How does a small protein hold on to a surface where greasy and charged side chains lie side by side? That is the problem posed by this site on a carrier domain-containing protein from Alphaproteobacteria. A short helix offers leucine, valine, alanine and cysteine, with acidic residues toward one end and a loop alongside. A binder has to cover nonpolar surface without taking water from polar groups and leaving them unpartnered.

Here is the target: MSQIDEKTSVKTFPLQMVSDALLAELTVLAEGEAQIQGLSLPSQPAALRTMHIRLDSLTVVAITCALDDILGFEPKDIVRAGGYESIDAAMNHMMPRIEAAWIKRHPVRA

And here is our starting minibinder, 65 residues long: MTLAELEKYLRRAFDFFEDGDEAEAEAFLDFLRDLYRYAEREGNPEMARLVSEIRDEFIYRTYLN

A model of the two together, with the target as the first chain:
């Protein structure tokens, strides 16, 4: 009996959930780093995302742990060695890799 | 943060930094040293023990390979 074939729903990558969580965590990191460096933070979210703020890989690895519950698994190889120079750089690098990890974990059955 | 959550993070960081260059390894070791000192100041022997175990394992894997 192959119930899995008929019950296989298309699992859609939870793009907004992942993106919102990652952005929120990166924003907290960036705000803390800017405070340590004595930088003034822009009030506009778009300006904050492109602001040059170093996000080291040690702290970025920590926030990837927050993604586990959203994804239901640990995404591998999603953090760049050396970290990132802005929130936007982190989002642009990490999001495609998180999605690729999701697709690999949830293959569509032919 | 619970001790189990800290261990999950440290093991994930271990895997990440094990593949890094010498500067990355030194940064991780510096972090572990600071975390051990924090655990000592807070009187948290379980945290100190966990951090010490991870540090010793990292040194073995990094400098014996």
């Amino acid at each position: 009996m192959s119930q899995i074939d008929e019950k296989t729903s298309v699992k859609t990558f939870p793009l907004q959930m992942v993106s919102d969580a990652l952005l929120a965590e990166l924003t907290v990191l960036a705000e803390g780093e800017a405070q340590i460096q004595g930088l003034s933070l822009p009030s506009q979210p778009a300006a904050l995302r492109t602001m040059h703020i170093r996000l080291d890989s040690l702290t970025v690895v920590a926030i990837t742990c927050a993604l586990d519950d959203i994804l239901g698994f640990e995404p591998k190889d999603i953090v760049r060695a050396g970290g990132y120079e802005s929130i936007d750089a982190a989002m642009n690098h990490m999001m495609p890799r998180i999605e690729a990890a999701w697709i690999k974990r949830h293959p569509v059955r032919a | 943060m619970t001790l189990a959550e800290l261990e999950k993070y440290l093991r994930r960081a271990f895997d990440f930094f094990e593949d890094g260059d010498e500067a990355e390894a030194e940064a991780f070791l510096d972090f572990l040293r600071d975390l051990y000192r924090y655990a000592e100041r807070e009187g948290n022997p379980e945290m100190a023990r966990l951090v010490s175990e991870i540090r010793d394992e990292f040194i073995y894997r990094t400098y014996l390979n």

Every structure and outcome that follows is a computer prediction, not a measurement, and real binding may differ.

At the start, the binder's first helix lays K8, Y9, R12, F16 and F17 against the site, while F28 and F31 on its second helix meet target L58. We compare each mutant with the parent, meaning the best design so far. Mutations are always in the binder.

## Mutant 1: D15→P/F31→E

D15→P/F31→E is far inferior by the score, and the complex can no longer be predicted with confidence. D15 has no steady target contact, but proline lacks a backbone NH and may distort the first helix. F31 rests on target L58, where glutamate would put a charge against hydrocarbon. Either could account for the loss.

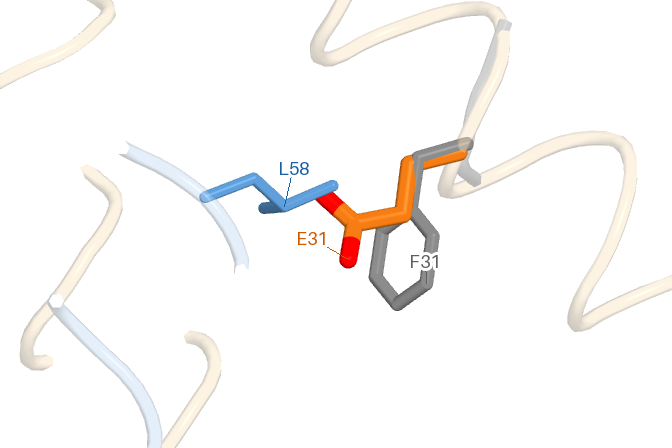
F31→E is overlaid on the parent's pose beside target L58, with the old side chain gray, the new one orange and the target blue. Only one of the repeated predictions is pictured each time, with dashes for its possible hydrogen bonds; a bond that most other predictions lack is treated as absent in the text.

## Mutant 2: Y9→S/R12→F

With Y9→S/R12→F, the score is far inferior and no reliable placement emerges. In the parent, Y9 covers target V61 and A62 and hydrogen-bonds to the backbone of L58. R12 lies along target V61, C65 and E74, hydrogen-bonds to T64, and forms salt bridges with D68 and E74. Serine offers much less surface than tyrosine, and phenylalanine can make none of arginine's polar bonds, so both are plausible culprits.

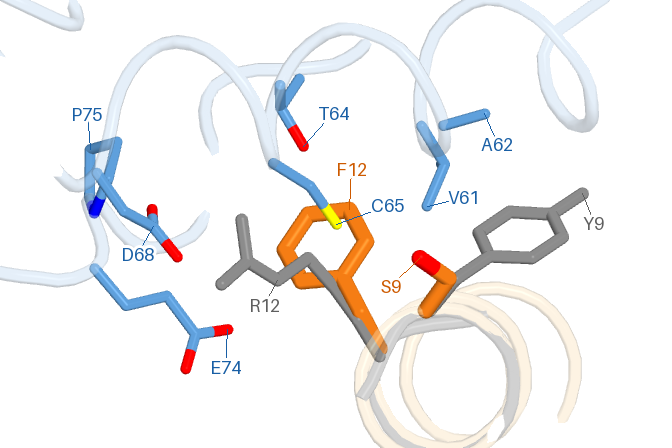
Y9→S/R12→F is laid onto the parent's pose near target V61, T64, D68 and E74.

## Mutant 3: K8→F/A13→L

K8→F/A13→L, both in the first helix, is far inferior to the parent. K8 leans on target C65 and pairs with D68, a salt bridge that phenylalanine cannot keep. A13 only grazes target L58 and V61, so leucine might fill a space or crowd it. The predicted arrangement is too uncertain to tell us which.

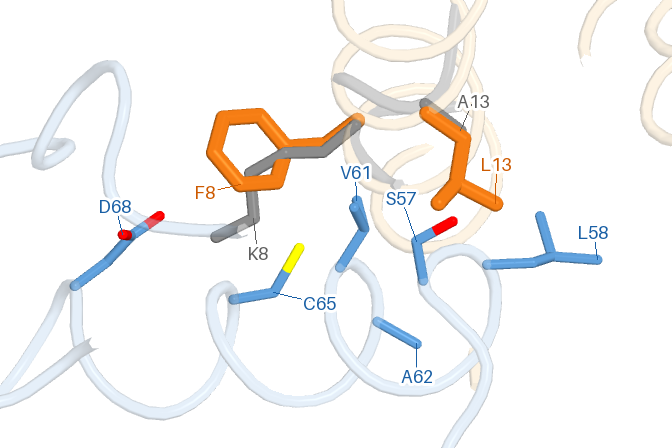
K8→F/A13→L appears in the parent's pose with target L58, V61, C65 and D68.

## Mutant 4: R12→P/F16→L

The score rates R12→P/F16→L as far inferior, and the binder finds no convincing position. Proline removes the polar network of R12 and may kink the helix. F16 spans from target S57 and V61 on the helix to V79, R80 and A81 in the loop, a reach the smaller leucine may lack.

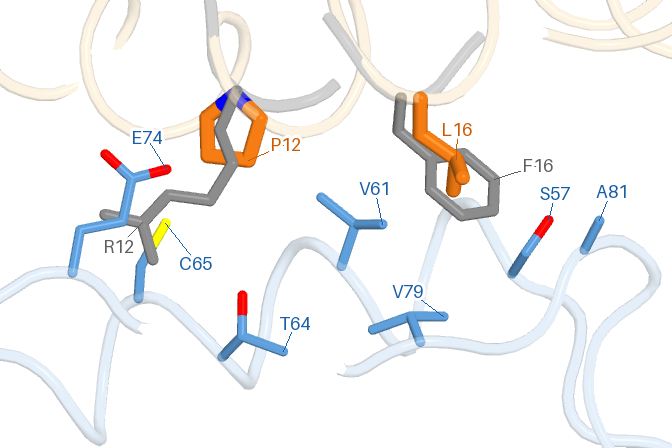
R12→P/F16→L is superimposed on the parent's pose with target V61, T64, E74 and V79.

## Mutant 5: F16→Y/E24→K/F28→L

F16→Y/E24→K/F28→L comes out far inferior, without a trustworthy complex. Tyrosine adds a hydroxyl that needs a partner where F16 packs. The charge reverses at position 24, on the fringe of target S57 and G82, and leucine replaces a second-helix ring lying on target L58. We cannot separate the three effects.

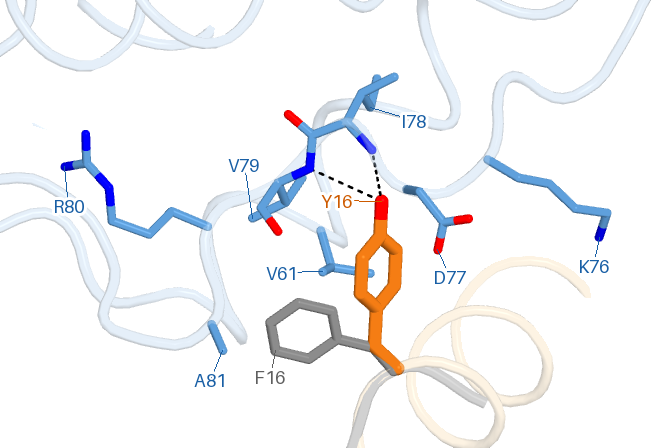
F16→Y is shown with target V61 and the stretch from K76 to A81.

## Mutant 6: Y9→F/D34→S

Y9→F/D34→S is superior by the score and becomes the parent. Losing the hydroxyl costs the hydrogen bond to the backbone of target L58, but F9 now packs against that residue as well as V61 and A62. A plain ring may suit this nonpolar patch better. Position 34, in the second helix, has no steady contact before or after, though it could contribute indirectly.

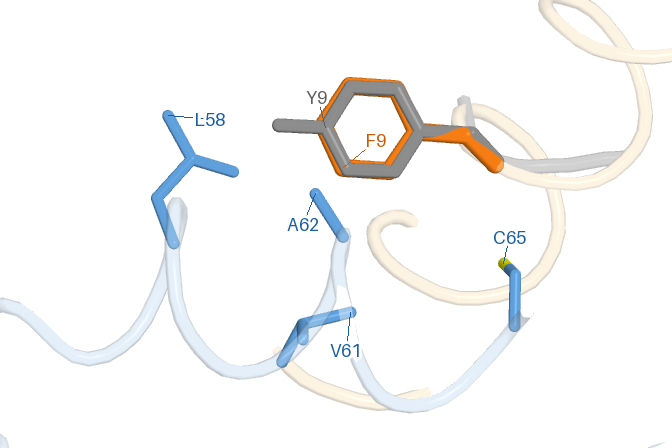
Y9→F faces target L58, V61, A62 and C65.

## Mutant 7: F16→G

On its own, F16→G is far inferior, leaving the binder's position uncertain. This time we can assign the loss to one residue. Glycine removes the ring that bridges the target's helix and loop, and it also favors helices poorly, so both packing and local structure probably suffer.

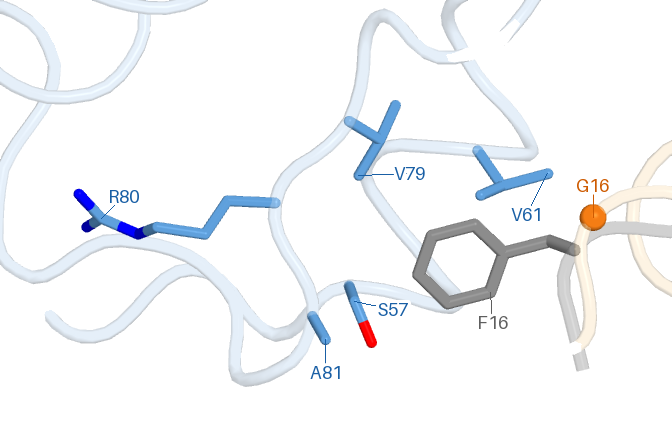
F16→G is set in the parent's pose among target S57, V61, V79, R80 and A81.

## Mutant 8: F9→Q

The single mutation F9→Q is far inferior by the score, with no dependable docking. An amide replaces the ring that covers target L58, V61 and A62. Those side chains offer it no hydrogen bonds, so burial would presumably cost glutamine its water for little return.

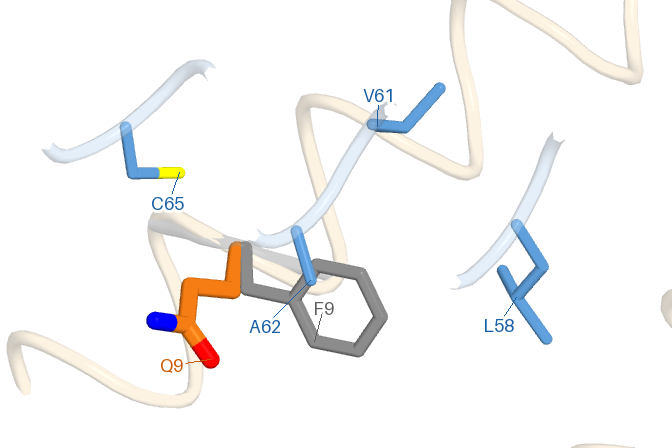
F9→Q is overlaid on the parent's pose by target L58, V61, A62 and C65.

## Mutant 9: F9→R/D19→G/G20→K

F9→R/D19→G/G20→K is inferior, though by less than the glutamine mutant. R9 still lies against target A62 and C65, perhaps using its long hydrocarbon stem, but gives up L58 and V61. Binder F16 also loses its packing with target R80 and A81. Positions 19 and 20, where the first helix runs into a loop, make no steady contact in either design, so any effect of theirs is probably on the binder's shape.

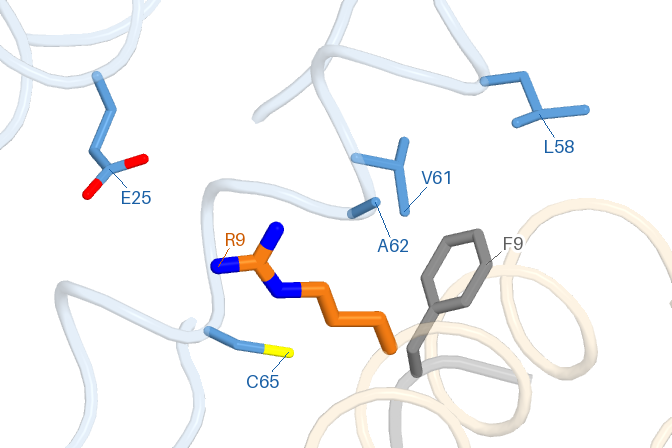
F9→R is drawn with target E25, L58, V61, A62 and C65.

## Mutant 10: R12→Y/A13→V/F16→W

By the score, R12→Y/A13→V/F16→W is far inferior, and the prediction settles on no clear interface. Tyrosine cannot replace the salt bridges to target D68 and E74. Valine branches close to the backbone, which helices tend to dislike, and tryptophan may be too bulky for the space F16 occupies.

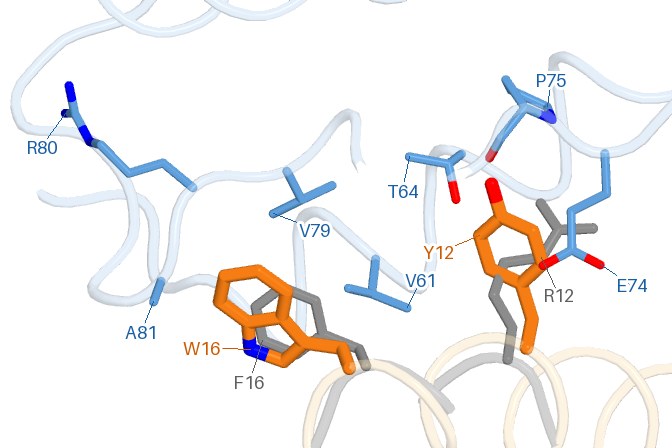
R12→Y/F16→W is placed in the parent's pose near target V61, T64, E74 and V79.

## Mutant 11: G20→Q

G20→Q proves superior, and we carry it forward. The glycine, in the loop after the first helix, has no steady contact, whereas glutamine just brushes target A81. So light a touch hardly explains the gain. Replacing a flexible glycine may also steady the loop.

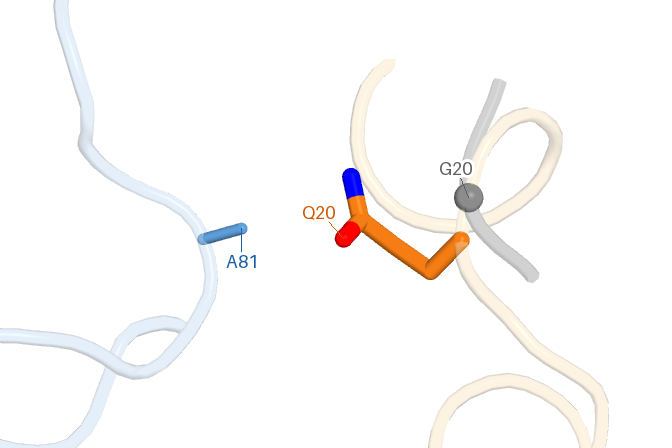
G20→Q sits beside target A81.

## Mutant 12: A27→M/V51→A

A27→M/V51→A earns a superior score, and both mutations join the parent. From the second helix, methionine reaches just far enough to graze target D56, S57 and L58, where alanine makes no steady contact. That may extend the edge of the interface. Position 51, in the third helix, stays off the target, but we cannot rule out its share in the gain.

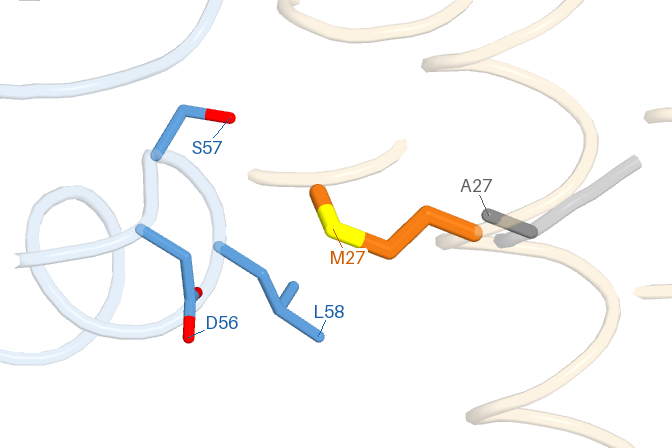
A27→M is shown next to target D56, S57 and L58.

## Mutant 13: K8→I/F31→L

K8→I/F31→L is far inferior to this parent and yields no credible complex. Isoleucine cannot pair with target D68 as lysine does, and leucine offers target L58 less surface than phenylalanine. Both new residues are hydrophobic, which is evidently not enough here.

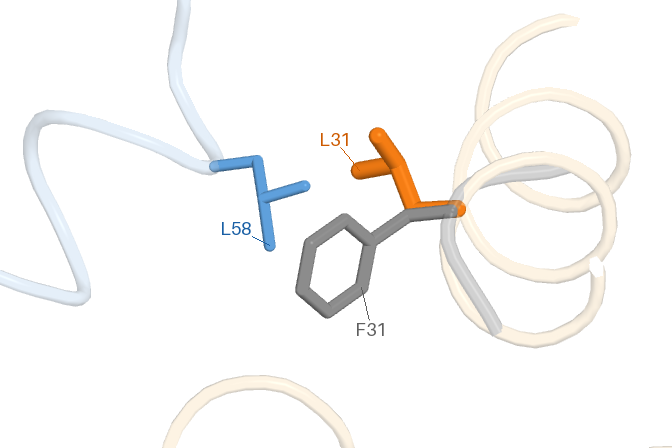
F31→L is laid onto the parent's pose against target L58.

## Mutant 14: K8→F/A13→L

K8→F/A13→L, now made in the current parent, is far inferior by the score. The modelled binder moves to a different position, where F8 has no steady contact and L13 meets target G32, away from L58 and V61. One reading is that the salt bridge from K8 to target D68 helps keep the first helix in register.

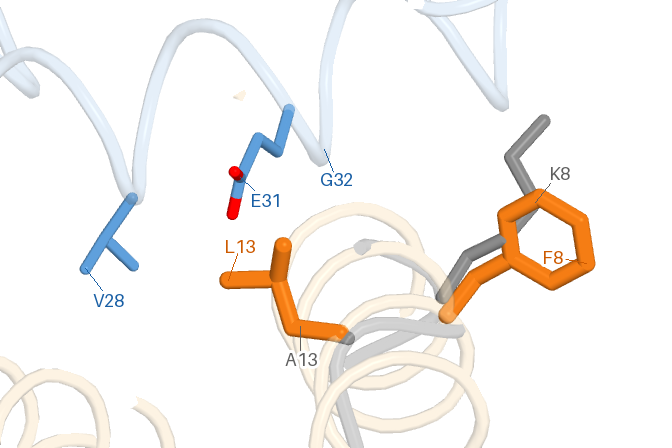
K8→F/A13→L appears with target V28, E31 and G32, with the parent laid onto the mutant's pose.

## Mutant 15: R12→Y/F17→I/M27→Q

For R12→Y/F17→I/M27→Q, the score is far inferior and the binding geometry is in doubt. Tyrosine again removes the charge facing target D68 and E74. Isoleucine replaces the ring resting on target S57 and L58, while glutamine makes the nearby rim more polar. The lost arginine is a natural suspect, but it never changes alone.

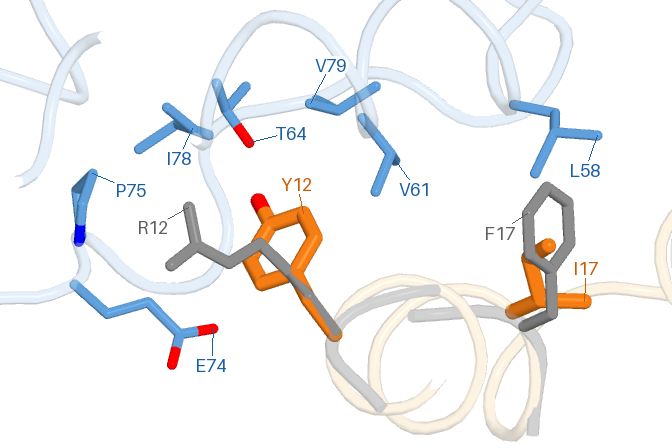
R12→Y/F17→I is superimposed on the parent's pose with target L58, V61, T64 and E74.

## Mutant 16: F9→M/A13→L/D15→N

F9→M/A13→L/D15→N is superior by the score, and all three mutations are kept. M9 packs against target A62 and C65, while L13, one helical turn along, takes over L58 and V61 from the old F9. N15 loses the faint contact D15 has with target K76 in the parent. Elsewhere, binder M27 settles onto target L58 as F28 leaves it, and binder F17 lets go of target S57.

Recall that A13→L fares badly twice alongside K8→F. Losing the lysine may be the trouble there, or leucine may need a flexible neighbor at position 9 to make room. These mutants fit either explanation.

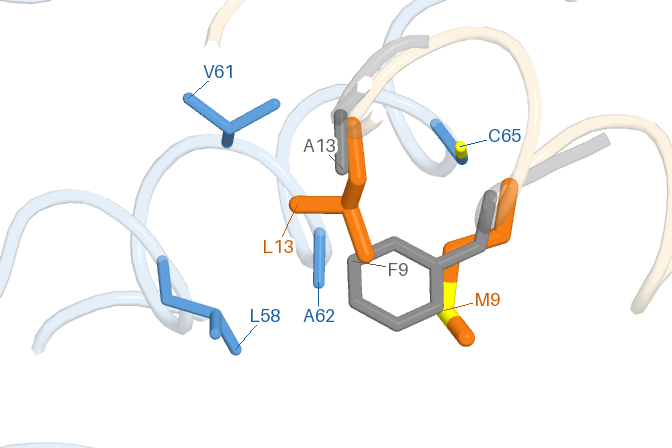
F9→M/A13→L lies along target L58, V61, A62 and C65.

That last mutant is the best overall, far superior to the start by the score, with a confidently predicted interface. Relative to the start, it carries Y9→M/A13→L/D15→N/G20→Q/A27→M/D34→S/V51→A.

Here is its sequence: MTLAELEKMLRRLFNFFEDQDEAEAEMFLDFLRSLYRYAEREGNPEMARLASEIRDEFIYRTYLN

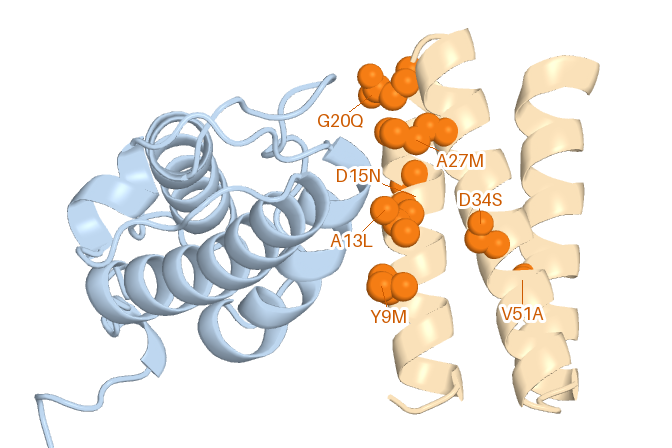
The whole final complex has the target in pale blue and the binder in pale orange, with side chains that differ from the start as orange spheres.

So what does this target want from a binder? The predictions favor a helix with positive charges beside a run of nonpolar side chains. Binder K8 pairs with target D68, and R12 engages T64, D68 and E74. Every mutant that replaces either is far inferior, although each carries other mutations too. Binder F16 links the target's helix to V79 in the loop, and no mutant replacing it matches its parent.

Over target L58, V61, A62 and C65, the favored cover is hydrophobic: phenylalanine at binder position 9 or, better in the combination tested, methionine there with leucine at 13. Binder F17, M27 and F31 gather around target L58. Polar residues fit at the edges, where binder E24 hydrogen-bonds to target S57 and glutamine is preferred to glycine at position 20.

The predictions argue most directly against glutamine at position 9 and glycine at 16. With less certainty, they also disfavor proline in the first helix, a charge against the nonpolar patch, and trading either positive charge for hydrophobic bulk.